Tuning a nanobody against a DUF1059 domain

The site on this target, a DUF1059 domain-containing protein from a Deltaproteobacteria bacterium, posed a mixed chemical problem. Leucines, a valine and a phenylalanine offered greasy surface to cover, but acidic side chains and backbone groups lay among them, and burying those without a hydrogen-bond partner usually costs energy.

Target: MEPNNTSPVFAVSCAKCRVILLTTPRITDPELQGMEKHLRLRHPDVRLSRVPALGEILDHYRVTPSQQ

Starting nanobody: EVQLVESGGGTVQPGGSLRLSCEVSGTFSSIQYMGWDRQAPGKQRELVATIFSDGSLRYADSVKGRFAISRDKDKNTVYLEMNNLKPEDTAVYYCDVAAIDRVENTLRRSWGQGTQVTVSS

Here is the predicted structure of the unmutated complex.
């Protein structure tokens, strides 16, 4: 059912709590929305701006190759 | 490593237009997003516009309808067309790119030195 996918898949993990939030072949708007939500709910001490630059979000994450 | 060449800033009168360019080069496997942030004196750095690898766009409400982001896929270049410029658009504009590093296959962010845009009468 899933197509053969030769693209790399990445793990997105929070640098503060080390939880792996998601695995994905790409980082686009939905992934970034989820990453923003995690920081606001689980790490309010980060105090993200109301309209955060994307780098402000990404600074709190590691994006690494996933073993598949 | 990712390298950025920004251009196109300057001083214009209110209602004027500018086009910013950012050419991305270096060793990477894929660009995840390209876009522009800005920072005015005494204010926090804020998102202006982003184009994602799937073609989707994000704009700050304050620039929607006046600014247009676009990408030249052949050259890995991102453009910001800024129209109907207002004094509140005065800021340093930074190209912001996130790409997967070809060597380590990790996400790397890069941003430029910034280009000044000044809107004054």
């Amino acid at each position: 059912m899933e197509p053969n996918n030769t693209s790399p898949v990445f793990a997105v993990s929070c640098a503060k709590c080390r939880v792996i939030l998601l695995t994905t072949p790409r980082i686009t708007d939905p992934e970034l929305q989820g990453m923003e939500k995690h920081l606001r709910l689980r790490h309010p001490d980060v105090r993200l701006s109301r309209v955060p630059a994307l780098g402000e979000i990404l600074d709190h994450y590691r994006v690494t190759p996933s073993q598949q | 490593e990712v390298q950025l060449v920004e251009s196109g800033g300057g001083t214009v009168q209110p209602g004027g237009s500018l086009r910013l360019s950012c050419e991305v080069s270096g060793t990477f496997s894929s660009i995840q997003y390209m876009g522009w942030d800005r920072q005015a004196p005494g204010k926090q750095r804020e998102l202006v516009a982003t184009i994602f690898s799937d073609g989707s766009l994000r704009y700050a409400d304050s620039v929607k309808g006046r600014f247009a982001i676009s990408r030249d896929k052949d050259k890995n270049t991102v453009y910001l067309e800024m129209n109907n410029l207002k004094p509140e658009d005065t800021a340093v504009y930074y190209c912001d790119v996130a790409a997967i590093d070809r060597v380590e296959n990790t996400l790397r962010r890069s941003w430029g030195q910034g280009t000044q845009v000044t809107v004054s009468s």

All structures and outcomes here were computed, so they are predictions of binding and not measurements. Numbering runs sequentially along each chain, with no antibody scheme. Each mutant was built from and compared with the baseline, meaning the best design up to that point. Target residues are labelled as such, and all others belong to the nanobody.

The first mutant was R58->Y/I100->F. In CDR2, R58 had formed a salt bridge with target D29, while I100 in CDR3 lay against target F10. The pair was predicted to weaken binding, and no reliable pose emerged. Tyrosine could not supply the positive charge, and phenylalanine may have been too bulky beside the target's ring, but either could have been responsible.

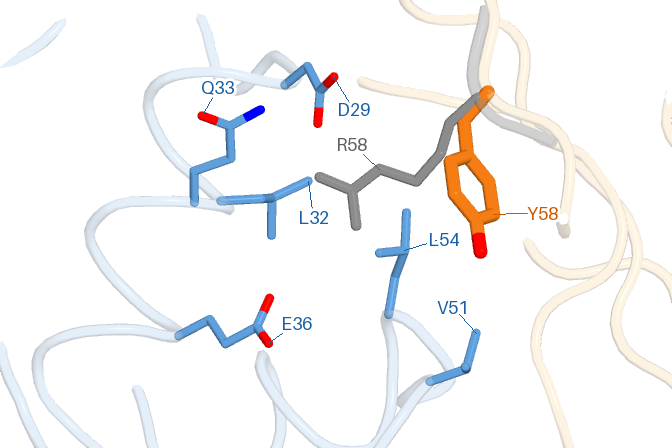
R58->Y overlaid on the earlier pose near target D29 and E36, with the old side chain gray, the new one orange and target residues blue. Dashes in these pictures mark polar contacts in a single prediction; some don't hold up in repeat predictions, and the text doesn't count them.

N105->Q/L107->R altered two CDR3 residues. N105 had rested on target P65, and L107 had covered target L58 and V63 while pairing its backbone with that of target V63. The modelled interaction got much weaker, leaving no dependable complex to inspect. A charged group on that hydrophobic patch was a plausible cause, although the glutamine could have contributed.

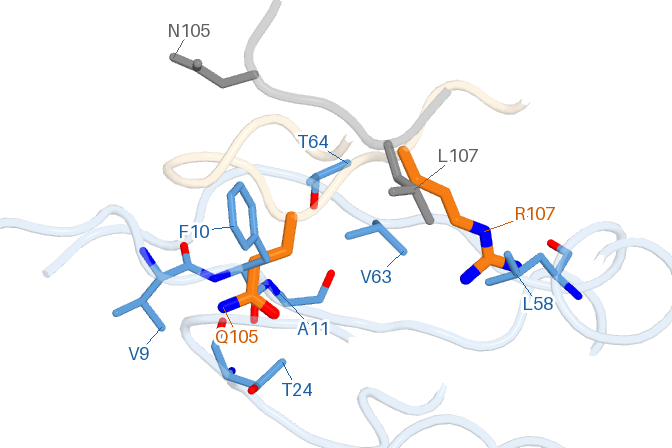
N105->Q/L107->R overlaid on the earlier pose near target F10, L58, V63 and T64.

Next came Y33->W/R109->Y. Y33 in CDR1 had contacted target L32, L54 and L58, and R109 in CDR3 had lain across target G55 and L58, forming a salt bridge with target D59. Predicted binding fell sharply, and the nanobody could not be placed with confidence. Crowding by tryptophan and loss of the charge pair were both possible explanations.

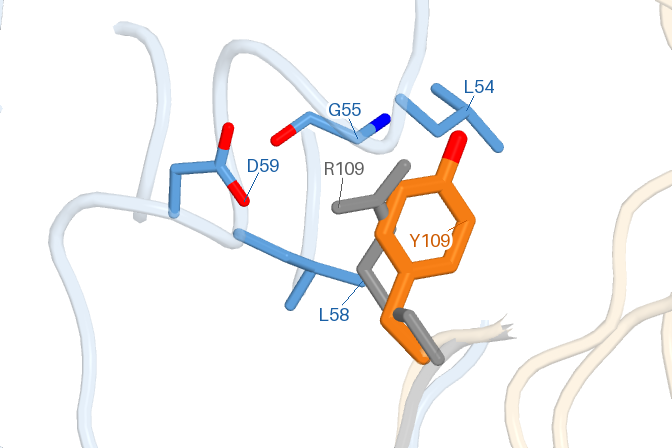
R109->Y overlaid on the earlier pose beside target L54, G55, L58 and D59.

Y33->T/D54->N shortened the tyrosine on the three target leucines and neutralized a CDR2 aspartate that touched target T28. This was predicted to weaken binding. N54 kept its contact, but T33 reached only target L54, which F52 in CDR2 no longer touched. A new salt bridge from R58 to target E36 apparently did not make up for the thinner hydrophobic cover.

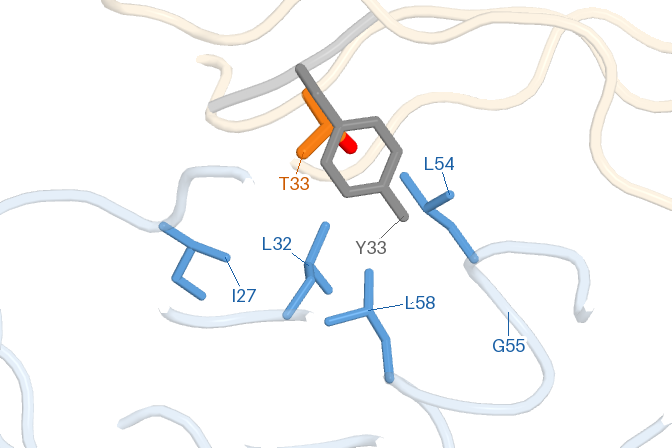
Y33->T among target I27, L32, L54 and L58.

In Y33->L/L107->Y, the ring over the target leucines and the leucine on target L58 and V63 traded residue types. The modelled interaction got weaker. L33 touched only target L54, while Y107 met target I27 and V63 without the backbone hydrogen bond. Q32 in CDR1 also lost its bond to the target I27 backbone, suggesting that shape mattered as well as hydrophobicity.

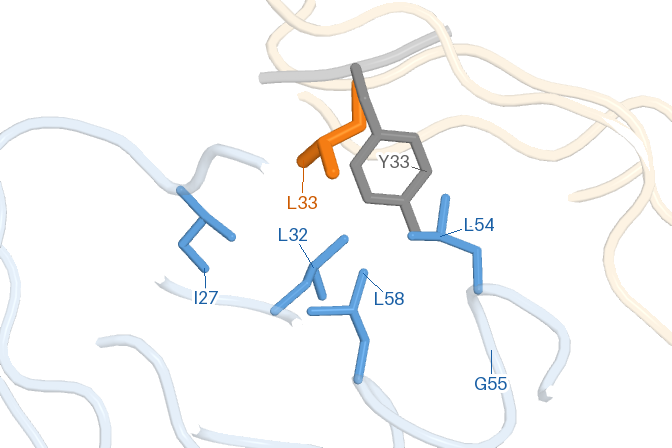
Y33->L with target I27, L32, L54 and L58.

Y33->F/F52->R removed the tyrosine's hydroxyl and replaced the CDR2 ring that spanned target T28, D29, L32 and L54. Weaker binding was predicted, with no trustworthy pose. Although target D29 was nearby, arginine may have been a poor cover for the two leucines. The hydroxyl's share could not be separated out.

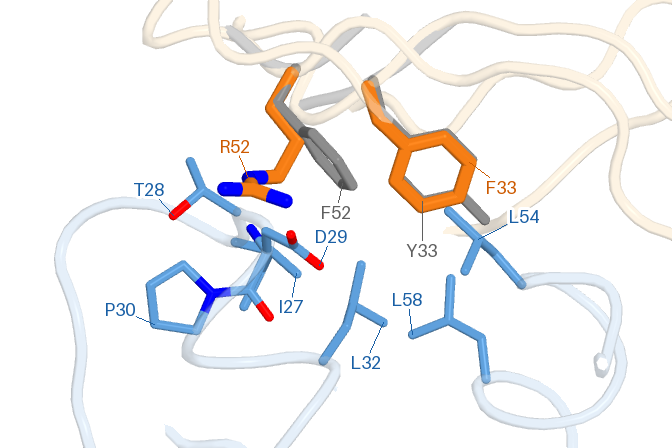
Y33->F/F52->R overlaid on the earlier pose near target T28, D29, L32 and L54.

E104->D/R109->H paired a CDR3 residue that had no steady target contact with the arginine that bridged to target D59. It was predicted to strengthen binding and became the baseline. D104 only grazed target P65. H109 still lay on target G55 and L58, and it hydrogen-bonded to both target D59 and the target G55 backbone. L107 also gained contact with target I27, and framework W111 with target G55.

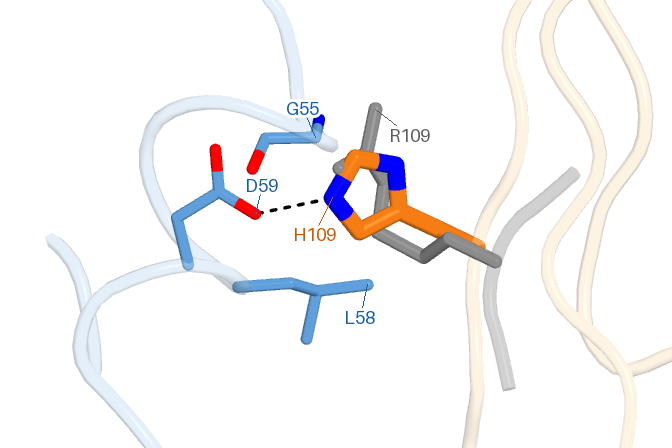
R109->H beside target G55, L58 and D59.

H109->R then exchanged that doubly hydrogen-bonded histidine for the original residue, leaving D104 in place. The modelled interaction weakened, so H109 stayed. Arginine restored the salt bridge but lost the bond to the target G55 backbone, and Q32 and L107 stopped packing against target I27. This single replacement isolated the benefit of histidine, whose compact ring probably fitted the local polar groups better than a long charged chain.

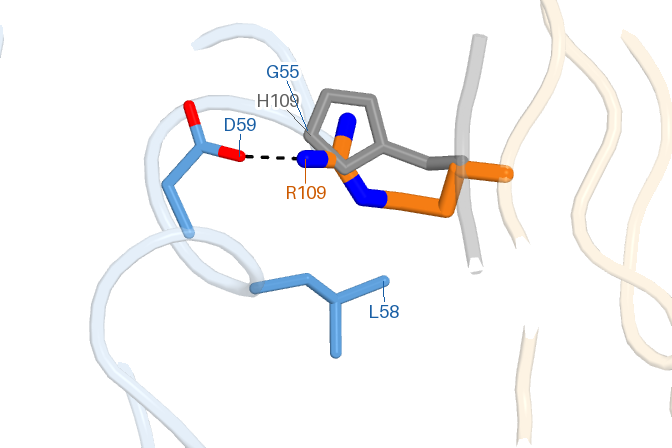
H109->R beside target G55, L58 and D59.

Y33->F/R58->L came next. In this baseline Y33 both covered the target leucines and hydrogen-bonded to the target G55 backbone, while R58 still paired with target D29. The combination was predicted to weaken binding greatly and gave no credible pose. Both replacements removed polar groups, so target partners may have been left unsatisfied.

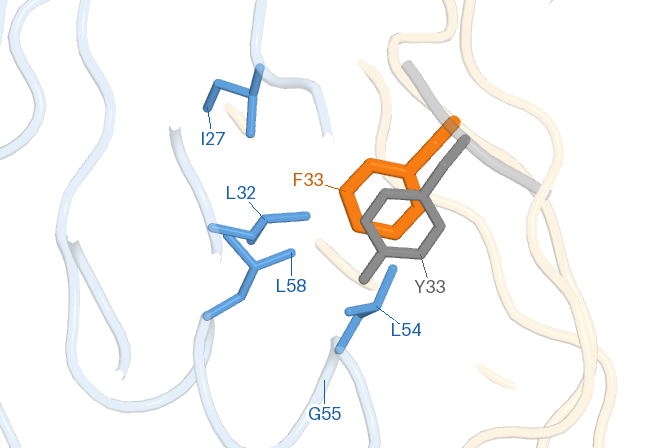
Y33->F near target L32, L54, G55 and L58.

I100->V/N105->G trimmed the isoleucine on target F10 and an asparagine that by now only brushed target F10 and P65. The modelled interaction got stronger, and both replacements were carried forward. V100 kept the contact with target F10, while G105 lightly touched target F10, V63, T64 and P65. Less bulk or a more flexible backbone may have let CDR3 settle along the target strand, but neither replacement was tested alone.

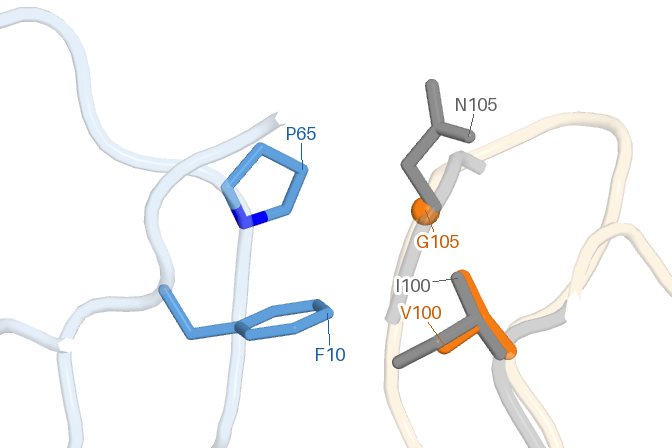
I100->V/N105->G next to target F10 and P65.

F52->N/H109->Q put amides in place of two rings, one spanning target T28, D29, L32 and L54 and the other bonded to target G55 and D59. A large loss of binding was predicted, and the pose was too uncertain to interpret. Amides can form hydrogen bonds, but they probably could not replace the packing of the rings.

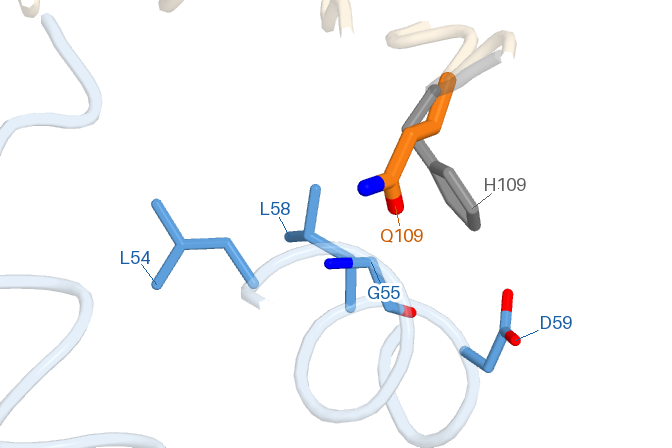
H109->Q overlaid on the earlier pose near target G55, L58 and D59.

For D96->W/L107->K, the old CDR3 aspartate had been just within reach of target L54 and G55, and the leucine had lain on target I27, L58 and V63. Binding was predicted to be far weaker, again without a convincing pose. Lysine, like arginine earlier, brought charge to a greasy patch, though the tryptophan might also have lacked room.

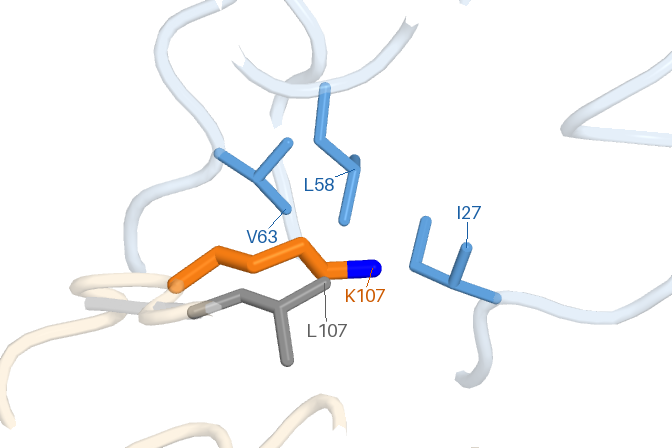
L107->K overlaid on the earlier pose with target I27, L58 and V63.

Q32->N/F52->M shortened the glutamine that touched target F10 and I27 and replaced the ring stretching from target T28 to L54. The modelled interaction became much weaker. N32 kept the hydrogen bond to the target I27 backbone but lost the packing, and M52 reached only target T28 and L32. Y33 and L107 lost hydrophobic contacts too, which suggested a loosening across the site despite new contacts from framework R45.

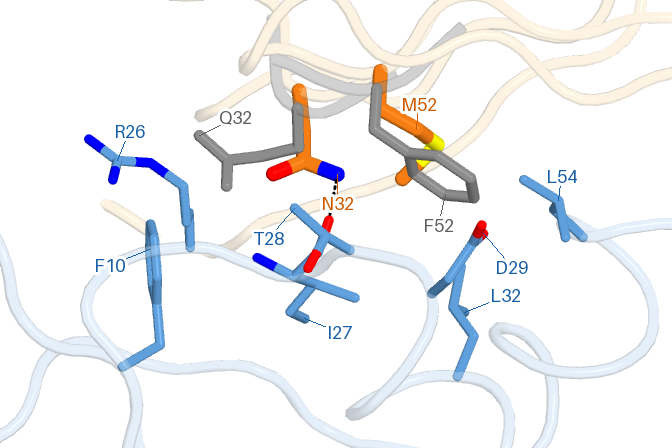
Q32->N/F52->M near target F10, I27, T28, L32 and L54.

Y33->L/F52->P replaced both aromatics that shared target L32 and L54. This was predicted to weaken binding severely. L33 moved to target I27 and L32, P52 touched only target T28, and framework L47 lost target L54. D96 and H109 picked up that leucine, but polar residues were probably poor substitutes.

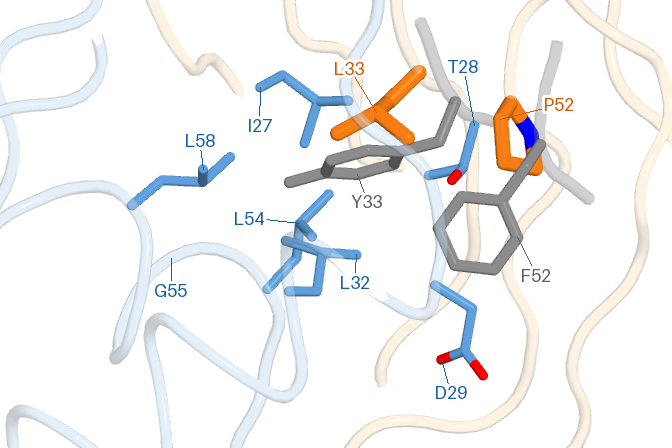
Y33->L/F52->P around target I27, T28, L32 and L54.

Y33->L/D104->S combined the same replacement on the target leucines with one at the aspartate grazing target P65. Predicted binding dropped steeply. S104 remained peripheral, while L33 touched target I27 and L54, and both L47 and the CDR2 residue T50 lost target L54. The tyrosine seemed the likelier loss, since every mutant lacking it had fared worse, though always with a second replacement.

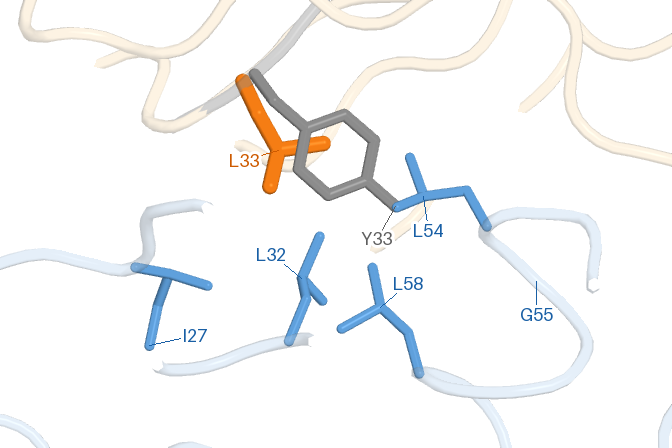
Y33->L near target I27, L32, L54 and L58.

L107->I changed only the branching of the side chain on target I27, L58 and V63. It was predicted to strengthen binding and joined the baseline. I107 packed against target F10 and V63 and kept the backbone pairing. D96 gained a hydrogen bond to the target G55 backbone and framework Q44 one to the target R47 backbone, while Y33 lost target L58. Isoleucine favors extended backbones, which may have suited the pairing with the target strand.

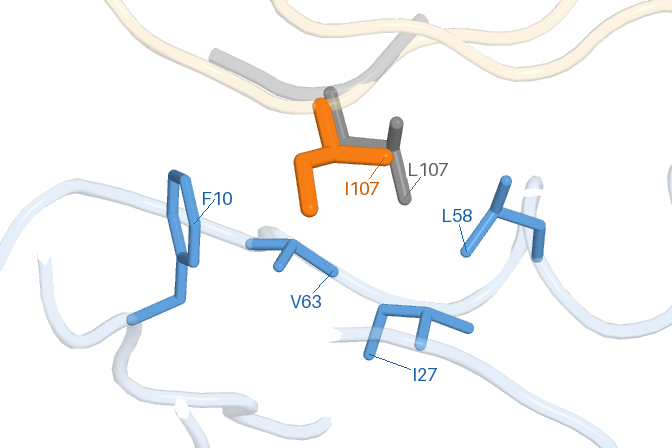
L107->I among target F10, I27, L58 and V63.

Q32->Y/F52->K replaced the glutamine bonded to the target I27 backbone and the ring over target T28, D29, L32 and L54. The modelled interaction weakened greatly, and no reliable pose was found. As with arginine, a positive charge near target D29 may not have repaid the loss of the ring, and Y32 could have disrupted the hydrogen bond.

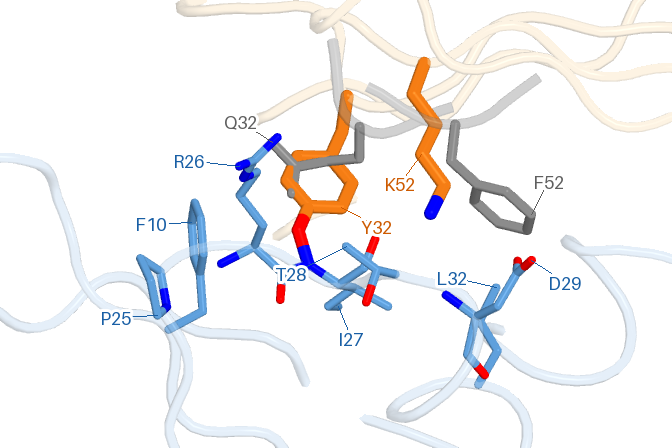
Q32->Y/F52->K overlaid on the earlier pose near target I27, T28, D29 and L32.

T50->G/G105->N removed the side chain resting on target L54 and restored asparagine where glycine skimmed target F10 and P65. Much weaker binding was predicted. N105 packed on target P65, but G50 made no steady contact, L47 lost target L54 and Y33 lost target L32. A gap beside target L54 was a likely cause, although undoing the glycine at 105 may also have hurt.

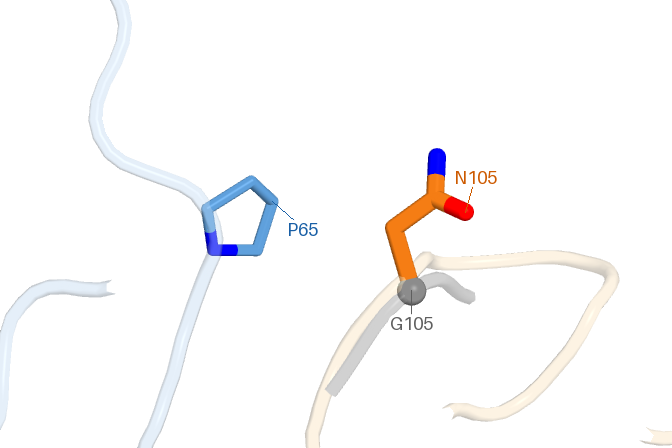
G105->N beside target P65.

The best design overall carried I100->V/E104->D/N105->G/L107->I/R109->H, all in CDR3. It was predicted to bind far more strongly than the starting nanobody, with a confidently modelled interface.

Final nanobody: EVQLVESGGGTVQPGGSLRLSCEVSGTFSSIQYMGWDRQAPGKQRELVATIFSDGSLRYADSVKGRFAISRDKDKNTVYLEMNNLKPEDTAVYYCDVAAVDRVDGTIRHSWGQGTQVTVSS

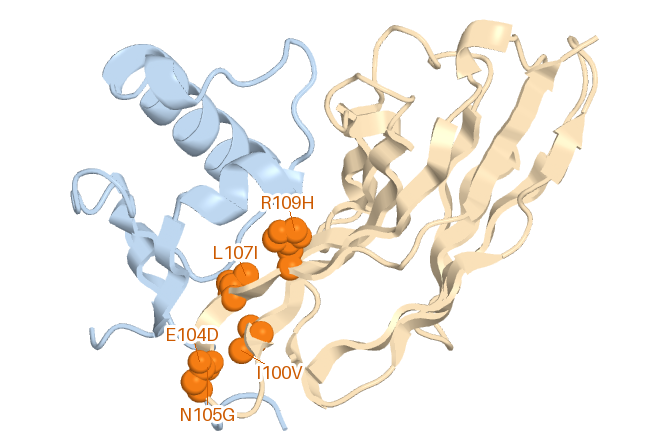
The final complex, with the target pale blue, the nanobody pale orange and side chains that differ from the start as orange spheres.

For this target, the predictions favored Y33 and F52 as aromatic cover for target L32 and L54, supported by L47 and T50 around target L54. Around that core, they favored keeping Q32 bonded to the target I27 backbone and R58 paired with target D29. These preferences all rested on double mutants or retained contacts. The clearest evidence came from single replacements, which favored isoleucine over leucine at 107, against target F10 and V63, and histidine over arginine at 109, bonding to target G55 and D59. The small V100 and G105 were favored as a pair, while the value of D104 remained unknown. The predictions argued against positive charges at 52 or 107, smaller side chains over the target leucines, and large aromatics added at 96, 100 or 107.